# Reading a minibinder interface on a C2 NT-type domain

A proline at the end of a strand, with two phenylalanines nearby, marks this site on the target, a C2 NT-type domain-containing protein from Euteleostomi. Nobody has made or assayed these binders: every structure and binding effect is computed.

Target sequence: MAFFVKKKKFKFQTHLTLEELTAVPFVNGVLFCKLRLLDGGDFVATSSREEVQENCVCWKKRFTFVCKMSTNPTTGVLDSAICRVSVRKELKGGKTYSKLGFTDLNMAEFAGSGSAVRCCLLEGYNTKNTRQDNSILKARDFVLPLNRQLKIRICS

Starting binder: SDEAADTMIVFLYAALQNRRRRGLEDSRAYRQLEEALERVKATPGQGKSYALELSKDPAKLTVEPANQ

Folding the sequences together gives this model.
Amino acid sequence: MAFFVKKKKFKFQTHLTLEELTAVPFVNGVLFCKLRLLDGGDFVATSSREEVQENCVCWKKRFTFVCKMSTNPTTGVLDSAICRVSVRKELKGGKTYSKLGFTDLNMAEFAGSGSAVRCCLLEGYNTKNTRQDNSILKARDFVLPLNRQLKIRICS
Amino acid sequence: SDEAADTMIVFLYAALQNRRRRGLEDSRAYRQLEEALERVKATPGQGKSYALELSKDPAKLTVEPANQ
Repeated sequence: MAFFVKKKKFKFQTHLTLEELTAVPFVNGVLFCKLRLLDGGDFVATSSREEVQENCVCWKKRFTFVCKMSTNPTTGVLDSAICRVSVRKELKGGKTYSKLGFTDLNMAEFAGSGSAVRCCLLEGYNTKNTRQDNSILKARDFVLPLNRQLKIRICS
Repeated sequence: SDEAADTMIVFLYAALQNRRRRGLEDSRAYRQLEEALERVKATPGQGKSYALELSKDPAKLTVEPANQ
């Protein structure tokens, strides 16, 4: 079997800020998120546990990780690199949780766009990705190339 | 080495394509990114580093050789 030429992967420093979940359909509870990079690296992280207030949960937590992405050799366009954000609600006792839903964030989609805001509806876990509610996850990302010879300056 | 140049080329190309997808190809920032891409492609990358200035405003992104 012919070995395909390995696609060269380029390193990007990804800053992902998990801002908030809005339109939460209940008035109390403790929510947290688990983040997992599905491709391009080994990033896994968990947000703080935050209480629902006014049908909203705020985390305002920045995560920083390396994401390796390849390009389409014909077009030069970056291949997708998905970070999955799973929203979870603690059950009574605090030792278990229910999975409310998830969203998949493509890190390549906004490379070079500066700081980008994403507002995403959650997808459901219970019935083959059927939504359970209309909650909206707000995240901000900022994707930078990563190389020892690159000096990055960020201006406000 | 040329790896920094390759990384910057991939990044700048992605920046251009993502802005085109959003209808922003007539902006000054888009033209500046095109010029930056051309400069990186034309410049030998040996022993050189690149400075990338980013603004929270997505209209501003500059690239220039560093340490000259």

The 68-residue binder lays its first helix across that proline, target Pro145, and pairs its first strand with target residues 149 to 155. All changes are to the binder. Each mutant is built from and compared with the reference, the best design so far, and its changes are kept only if it becomes the new reference.

## Mutant 1

Categorise p.Glu3Gln + p.Tyr50Phe: affinity-enhancing, affinity-reducing, or affinity-neutral.

Prediction: Roughly affinity-neutral. Helix position 3 only grazes the target either way. In the first strand, Phe50 loses Tyr50's contact with target Leu150 and its backbone hydrogen bonds to Gln149 and Lys151, suggesting that this end of the pairing is forgiving.

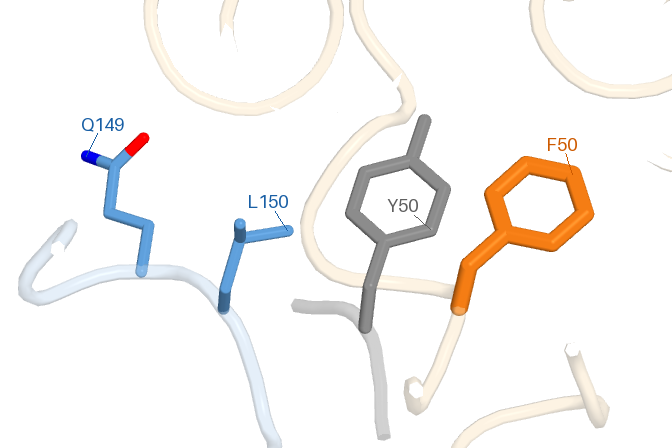
Binder p.Tyr50Phe near target Gln149 and Leu150, with the old side chain gray, the new one orange and target residues blue. The close-ups each come from a single predicted structure, whose polar contacts are dashed; some don't hold up in repeat predictions, and the text doesn't count them.

## Mutant 2

Classify the effect of p.Ser1Asp + p.Phe11Met + p.Ser55Ile + p.Glu64Gln on binding as increased, decreased, or unchanged.

Prediction: Greatly decreased, with no reliable binding arrangement. The helix gives up Phe11's ring, which rests against target Phe12, Gly112 and Pro145, and the second strand loses Glu64's salt bridge to target Arg153. Either could matter; Ser1 and Ser55 make only glancing contacts.

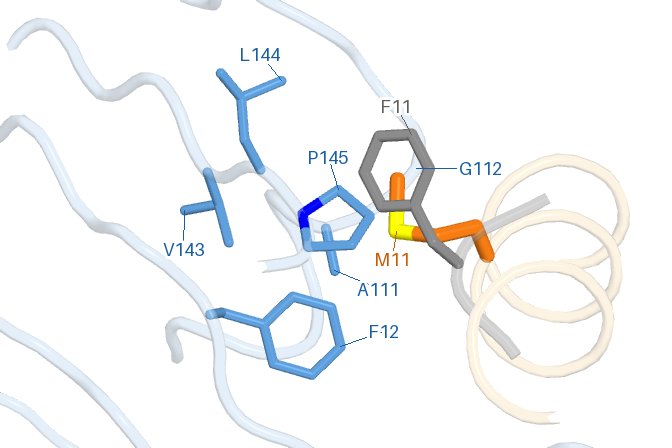
Binder p.Phe11Met near target Phe12, Gly112 and Pro145.

## Mutant 3

Does p.Phe11Tyr + p.Ser55Asp favour binding or disfavour it?

Prediction: Favours it, and this becomes the reference. Tyr11 keeps an aromatic ring against target Gly112 and Pro145 while trading Phe12 for Ile152, which binder Met8 also reaches. Strand residue Asp55 stays peripheral. Ring-on-proline packing plausibly suits the site, though neither change is tested alone.

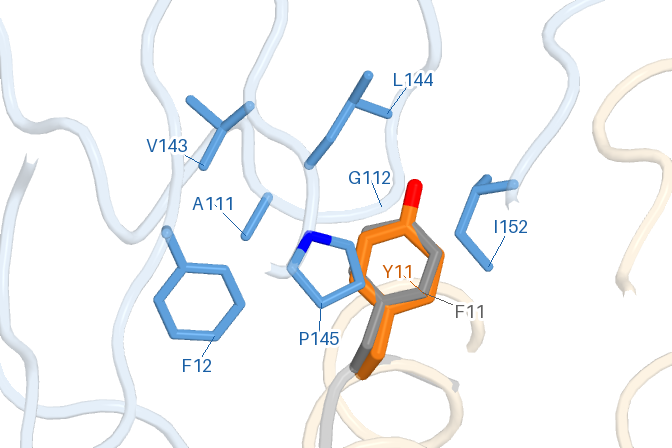
Binder p.Phe11Tyr near target Phe12, Pro145 and Ile152.

## Mutant 4

Would you expect p.Arg22Pro + p.Leu52Tyr to destabilise the binder–target complex?

Prediction: Yes, the complex is likely severely destabilised, and no dependable fit emerges. Leu52 lies against target Ile152 and makes backbone hydrogen bonds to Lys151 and Arg153. Tyrosine may fit poorly there, while proline may distort the helix at position 22, which only brushes target Ser113.

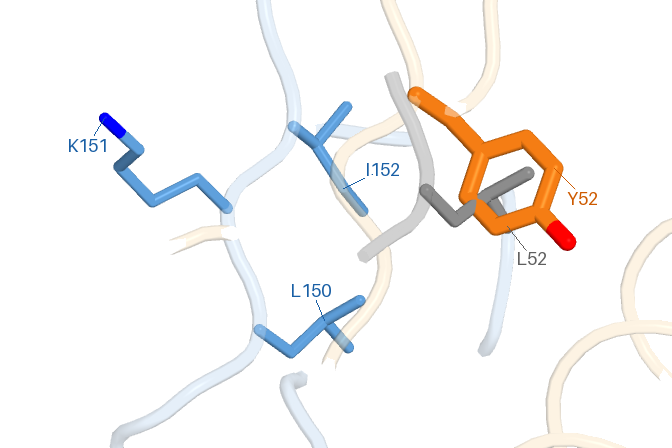
Binder p.Leu52Tyr near target Leu150, Lys151 and Ile152.

## Mutant 5

Indicate whether p.Arg19Asp + p.Arg21Leu raises, lowers, or preserves binding.

Prediction: Lowers it sharply, leaving the binder's placement uncertain. These helix arginines hydrogen-bond to the target backbone, Arg19 at Gly112 and Arg21 at Glu109. Neither replacement side chain can ordinarily donate such a bond, a possible reason for the drop.

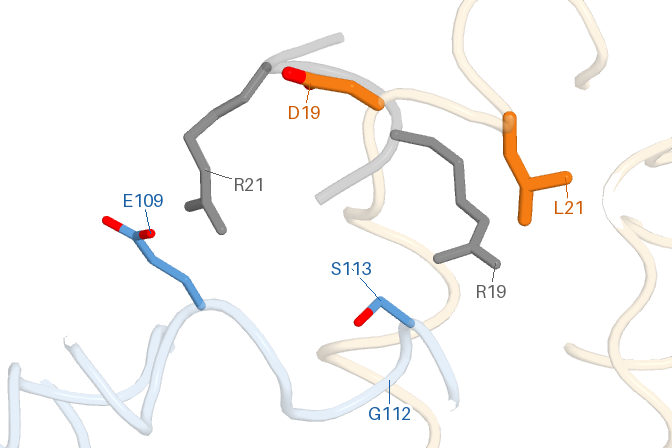
Binder p.Arg19Asp + p.Arg21Leu near target Glu109 and Gly112.

## Mutant 6

For p.Thr7Leu + p.Gln17Glu, indicate the direction of any change in binding.

Prediction: Upward, and both changes enter the reference. In the helix, Thr7 meets target Phe10 and Leu150; Leu7 adds Phe12 and Pro145. Position 17 stays against target Val77. Better filling of a hydrophobic hollow by leucine is the likelier explanation, though it is not isolated.

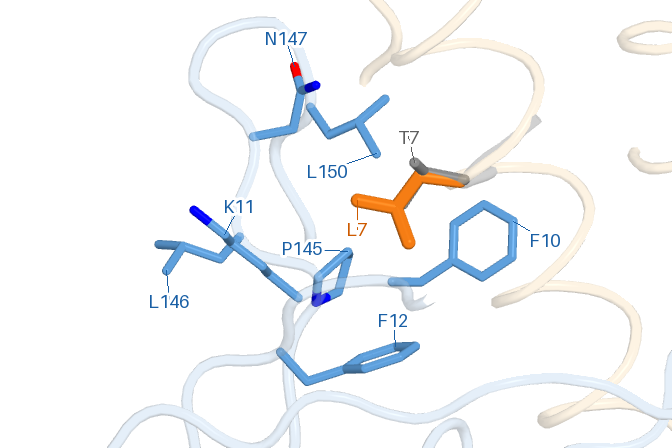
Binder p.Thr7Leu among target Phe10, Phe12, Pro145 and Leu150.

## Mutant 7

Categorise p.Ala15Phe + p.Asp55Thr: affinity-enhancing, affinity-reducing, or affinity-neutral.

Prediction: Affinity-reducing. Helix residue Phe15 adds target Gly114 to alanine's contact with Gly112, and Thr55 settles against target Cys155. Binder Tyr11 gains a hydrogen bond to target Val143's backbone, but both it and binder Arg19 lose Gly112. In this setting, the rearrangement apparently costs more than it adds.

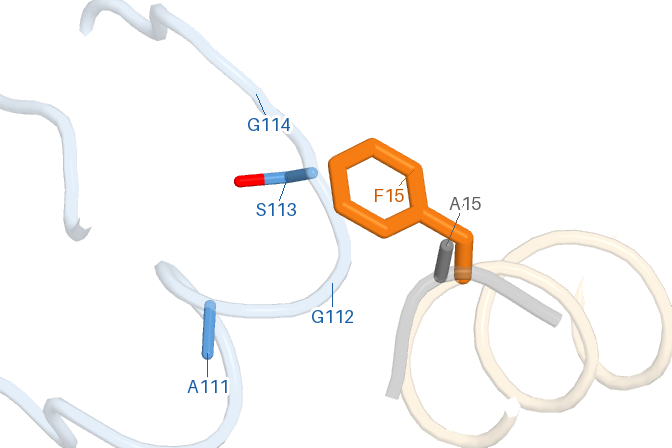
Binder p.Ala15Phe near target Gly112 and Gly114.

## Mutant 8

Classify the effect of p.Ala15Phe + p.Arg20Glu on binding as increased, decreased, or unchanged.

Prediction: Greatly decreased. Phe15 again covers target Gly112 and Gly114, while binder Met8 loses target Ile152. Helix position 20 has no lasting target contact with either charge, so the contacts do not explain the size of the drop.

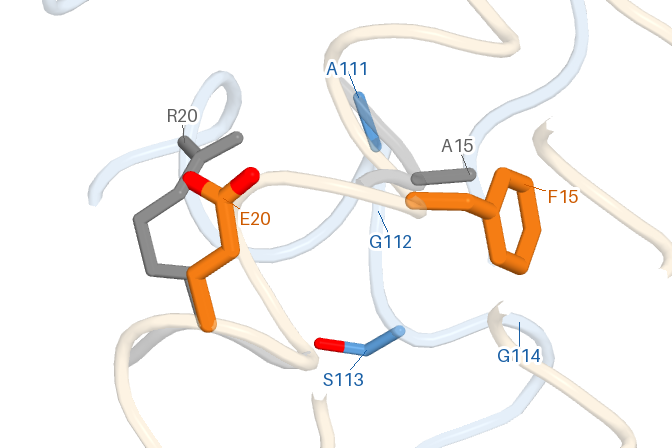
Binder p.Ala15Phe + p.Arg20Glu, with target Ala111 to Gly114.

## Mutant 9

Does p.Tyr13Met + p.Leu54Val favour binding or disfavour it?

Prediction: Disfavours it. Helix position 13 still meets target Gly76. Val54 keeps the strand's backbone bonds and gains target Phe142 and Leu144, but binder Met8 and Tyr11 lose target Ile152, and Leu7 loses target Leu150. The smaller side chains may shift the helix's seating.

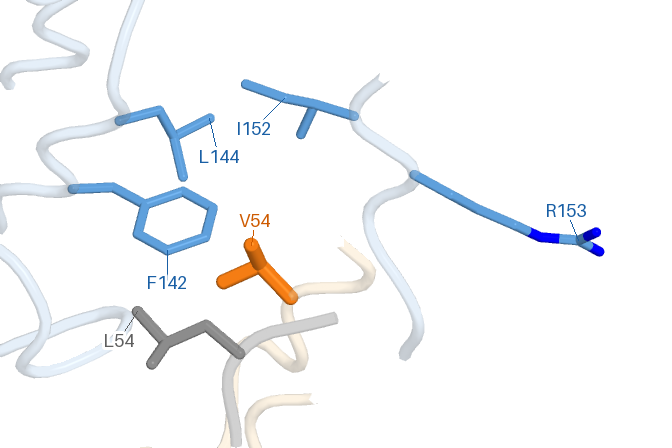
Binder p.Leu54Val near target Phe142 and Leu144, with the old binder laid onto the new pose.

## Mutant 10

Would you expect p.Glu17Gln + p.Leu52Ala to destabilise the complex?

Prediction: Yes, the complex is likely much less stable. The binder shifts, and Ala52 retains neither leucine's contact with target Ile152 nor its backbone bonds. Gln17 loosens from target Val77, but the starting design accommodates glutamine there, making the shortened strand side chain the stronger suspect.

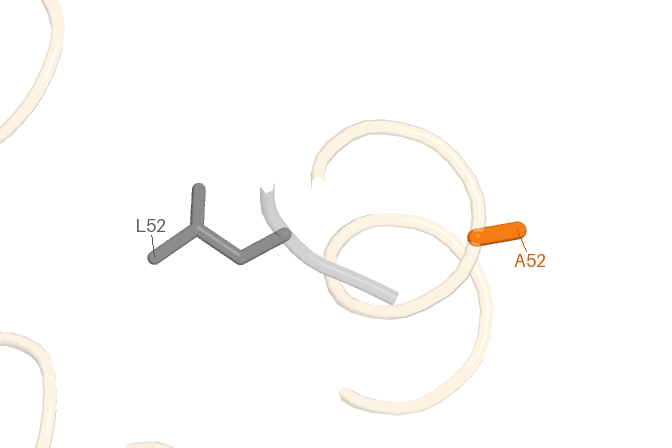
Binder p.Leu52Ala, with the old binder laid onto the new pose and no target residue close enough to draw.

## Mutant 11

Indicate whether p.Lys48Ser + p.Leu52Arg raises, lowers, or preserves binding.

Prediction: Lowers it steeply, with no convincing docked structure. Loop residue Lys48 only skims target Gln149, whereas arginine puts a charge where Leu52 meets hydrophobic target Ile152. Together with the tyrosine and alanine mutants, this suggests that position 52 needs leucine's size and nonpolar character.

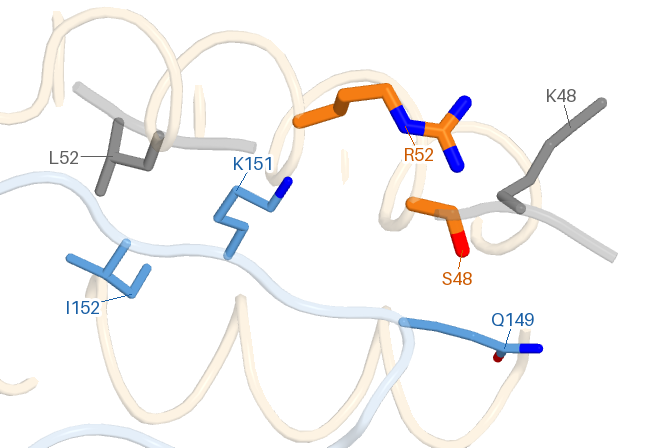
Binder p.Lys48Ser + p.Leu52Arg near target Gln149, Lys151 and Ile152, laid onto the earlier design's pose.

## Mutant 12

For p.Ala4Met + p.Tyr11Asn, indicate the direction of any change in binding.

Prediction: Far downward, and the binder finds no trustworthy position. Small, polar asparagine probably cannot replace Tyr11's ring against target Gly112, Pro145 and Ile152. Methionine could also crowd the spot where helix residue Ala4 meets target Leu150.

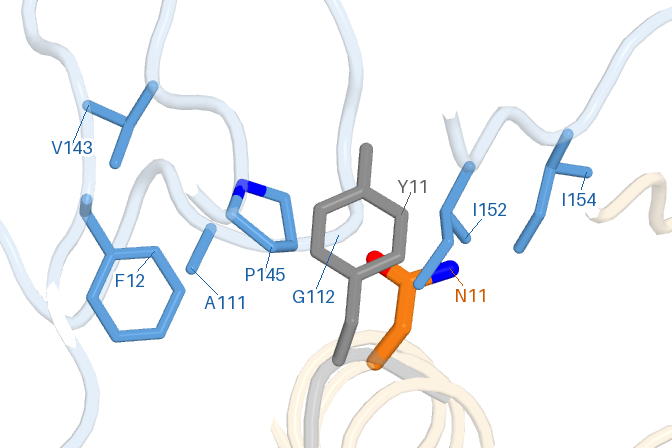
Binder p.Tyr11Asn near target Gly112, Pro145 and Ile152.

## Mutant 13

Categorise p.Ala15Phe + p.Leu54Ile + p.Asp55Thr + p.Glu64Arg: affinity-enhancing, affinity-reducing, or affinity-neutral.

Prediction: Affinity-enhancing, so all four join the reference. Ile54 keeps the strand's backbone bonds and adds packing against target Phe142, Leu144 and Ile154. Phe15 rests on target Gly112, while Thr55 and Arg64 make only light contact. Only Ile54 and Arg64 distinguish this from mutant 7, so one or both reverse that result. The contacts point to isoleucine, whose branched shape also suits a strand.

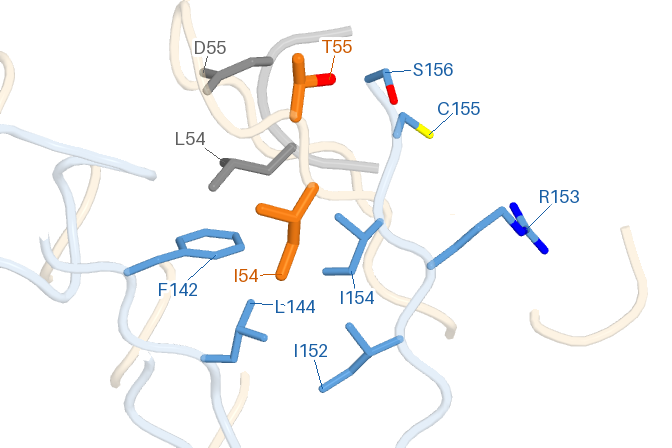
Binder p.Leu54Ile + p.Asp55Thr near target Phe142, Leu144, Ile154 and Cys155.

## Mutant 14

Classify the effect of p.Asp6Met + p.Arg19His on binding as increased, decreased, or unchanged.

Prediction: Decreased. Helix residue Met6 touches target Lys8 and Phe10 but cannot keep aspartate's salt bridge to Lys8. The shorter His19 loses arginine's hydrogen bond to target Gly112. Either polar loss could be responsible.

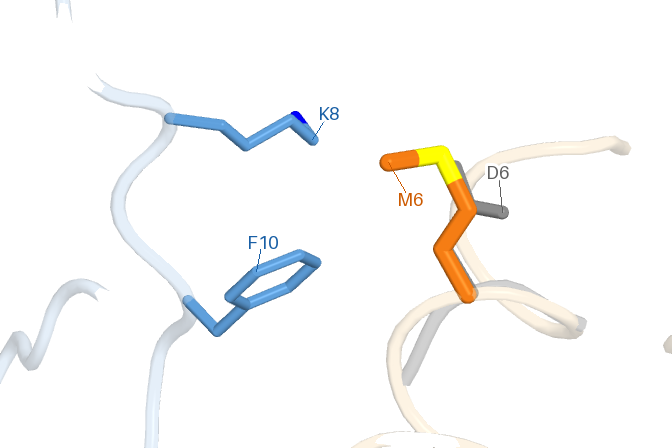
Binder p.Asp6Met near target Lys8 and Phe10.

## Mutant 15

Does p.Ala4Val + p.Leu7Lys favour binding or disfavour it?

Prediction: Strongly disfavours it, and no credible complex results. Leu7 nestles among target Phe10, Phe12, Pro145, Leu146 and Leu150, where burying lysine's charge is probably costly. Valine's extra bulk beside target Gln149 may contribute.

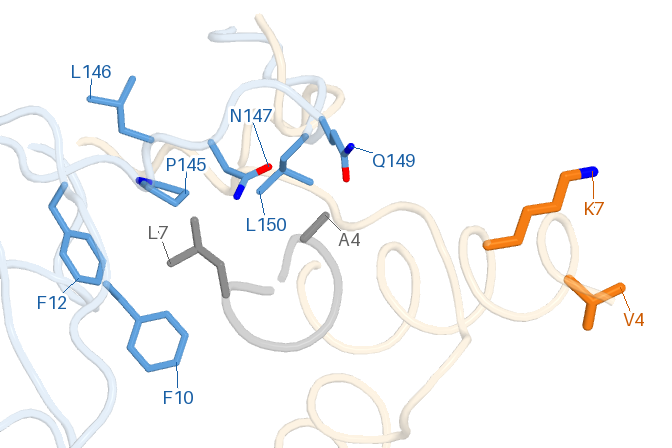
Binder p.Ala4Val + p.Leu7Lys near target Phe10, Phe12, Pro145 and Gln149, laid onto the earlier design's pose.

## Mutant 16

Would you expect p.Met8Val + p.Tyr11Trp + p.Lys56Leu + p.Ala59Thr to destabilise the complex?

Prediction: Yes, the complex is likely greatly destabilised. Trp11 keeps only target Pro145, losing tyrosine's contacts with Phe12, Ala111 and Leu144 and its hydrogen bond to Val143; the larger ring may not fit. In the loop, Leu56 loses target Ser115 and Phe142, and position 59 remains marginal. Val8 still meets target Leu150. The blame may be shared.

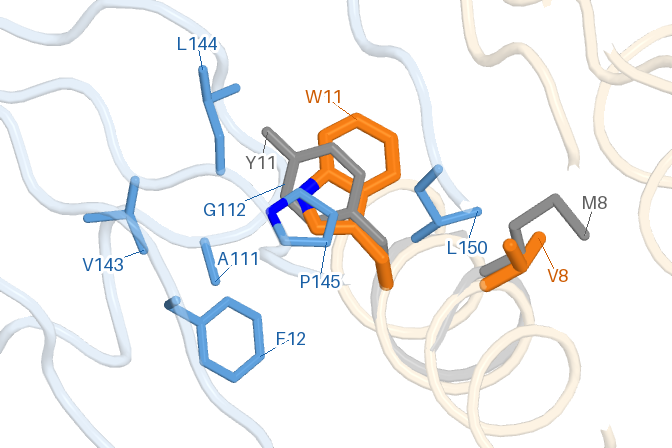
Binder p.Met8Val + p.Tyr11Trp near target Phe12, Val143, Pro145 and Leu150.

## Mutant 17

Indicate whether p.Val10Ala + p.Lys48Trp raises, lowers, or preserves binding.

Prediction: Lowers it. Helix residue Val10 spans target Phe10, Thr71 and Leu78, while alanine reaches only Phe10. Trp48 merely grazes target Gln149, which lysine lies against. Both changes thin the packing, a plausible cause.

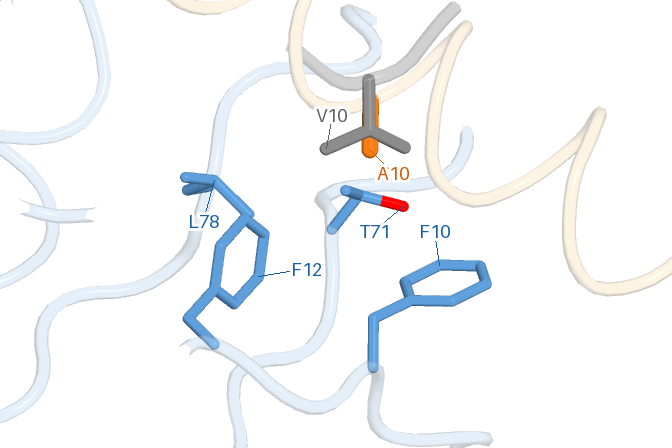
Binder p.Val10Ala near target Phe10, Thr71 and Leu78.

## Mutant 18

For p.Glu3Trp + p.Asp57Ser, indicate the direction of any change in binding.

Prediction: Sharply downward. Trp3 turns a glancing contact into packing against target Lys8 and Phe10, yet binder Leu7 loses target Leu146 and Tyr11 loses target Phe12. Loop residue Ser57 drops aspartate's faint contacts with target Ser115 and Arg140. Removing two acids near basic target residues may hurt, but the contacts explain little of so large a fall.

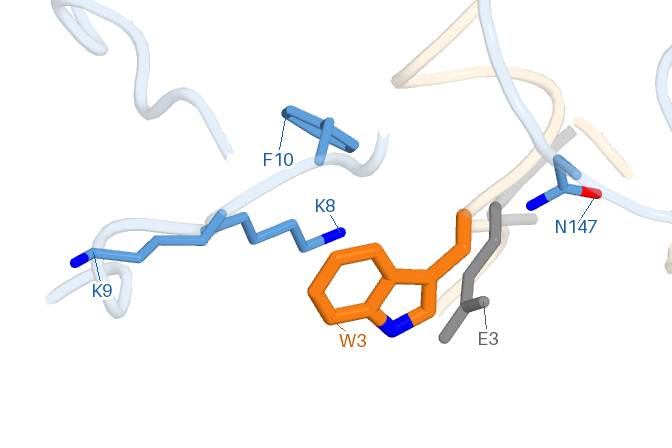
Binder p.Glu3Trp near target Lys8, Lys9 and Phe10.

## What this target wants

The best design is mutant 13, with a confidently modelled interface and far better predicted binding than the start. It carries p.Thr7Leu + p.Phe11Tyr + p.Ala15Phe + p.Gln17Glu + p.Leu54Ile + p.Ser55Thr + p.Glu64Arg.

Final binder: SDEAADLMIVYLYAFLENRRRRGLEDSRAYRQLEEALERVKATPGQGKSYALEITKDPAKLTVRPANQ

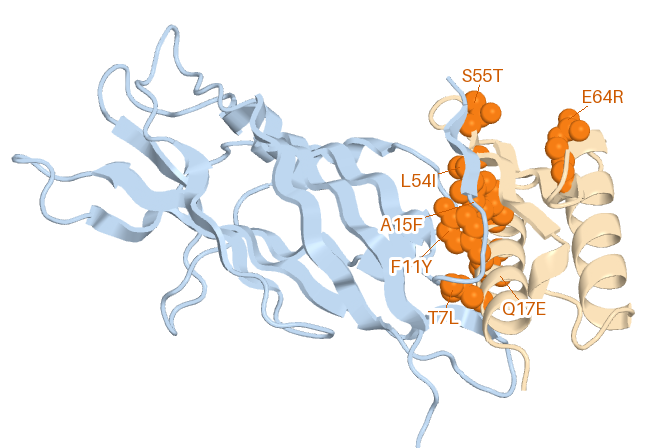
The whole final complex, with the target pale blue, the binder pale orange and side chains that differ from the start as orange spheres.

Because changes always come in groups, preferences at single positions are inferences. On the binder's helix, the predictions favour leucine at 7 in the hydrophobic hollow by target Phe10, Phe12 and Pro145, with valine at 10 beside it. Position 11 suits a six-membered aromatic ring, preferably tyrosine, which can also hydrogen-bond to target Val143. On the strand, they favour leucine at 52 and isoleucine at 54, with backbone pairing to target Lys151, Arg153 and Cys155.

Around this core, the predictions favour keeping binder Asp6 for its salt bridge to target Lys8, and Arg19 for its hydrogen bond to target Gly112. Binder Phe15 appears in both weaker and stronger predicted binders, so its value is unsettled. The predictions argue against charge at 7 or 52, shrinking 10, 52 or 54, oversized rings at 11 or 52, and removing the ring at 11.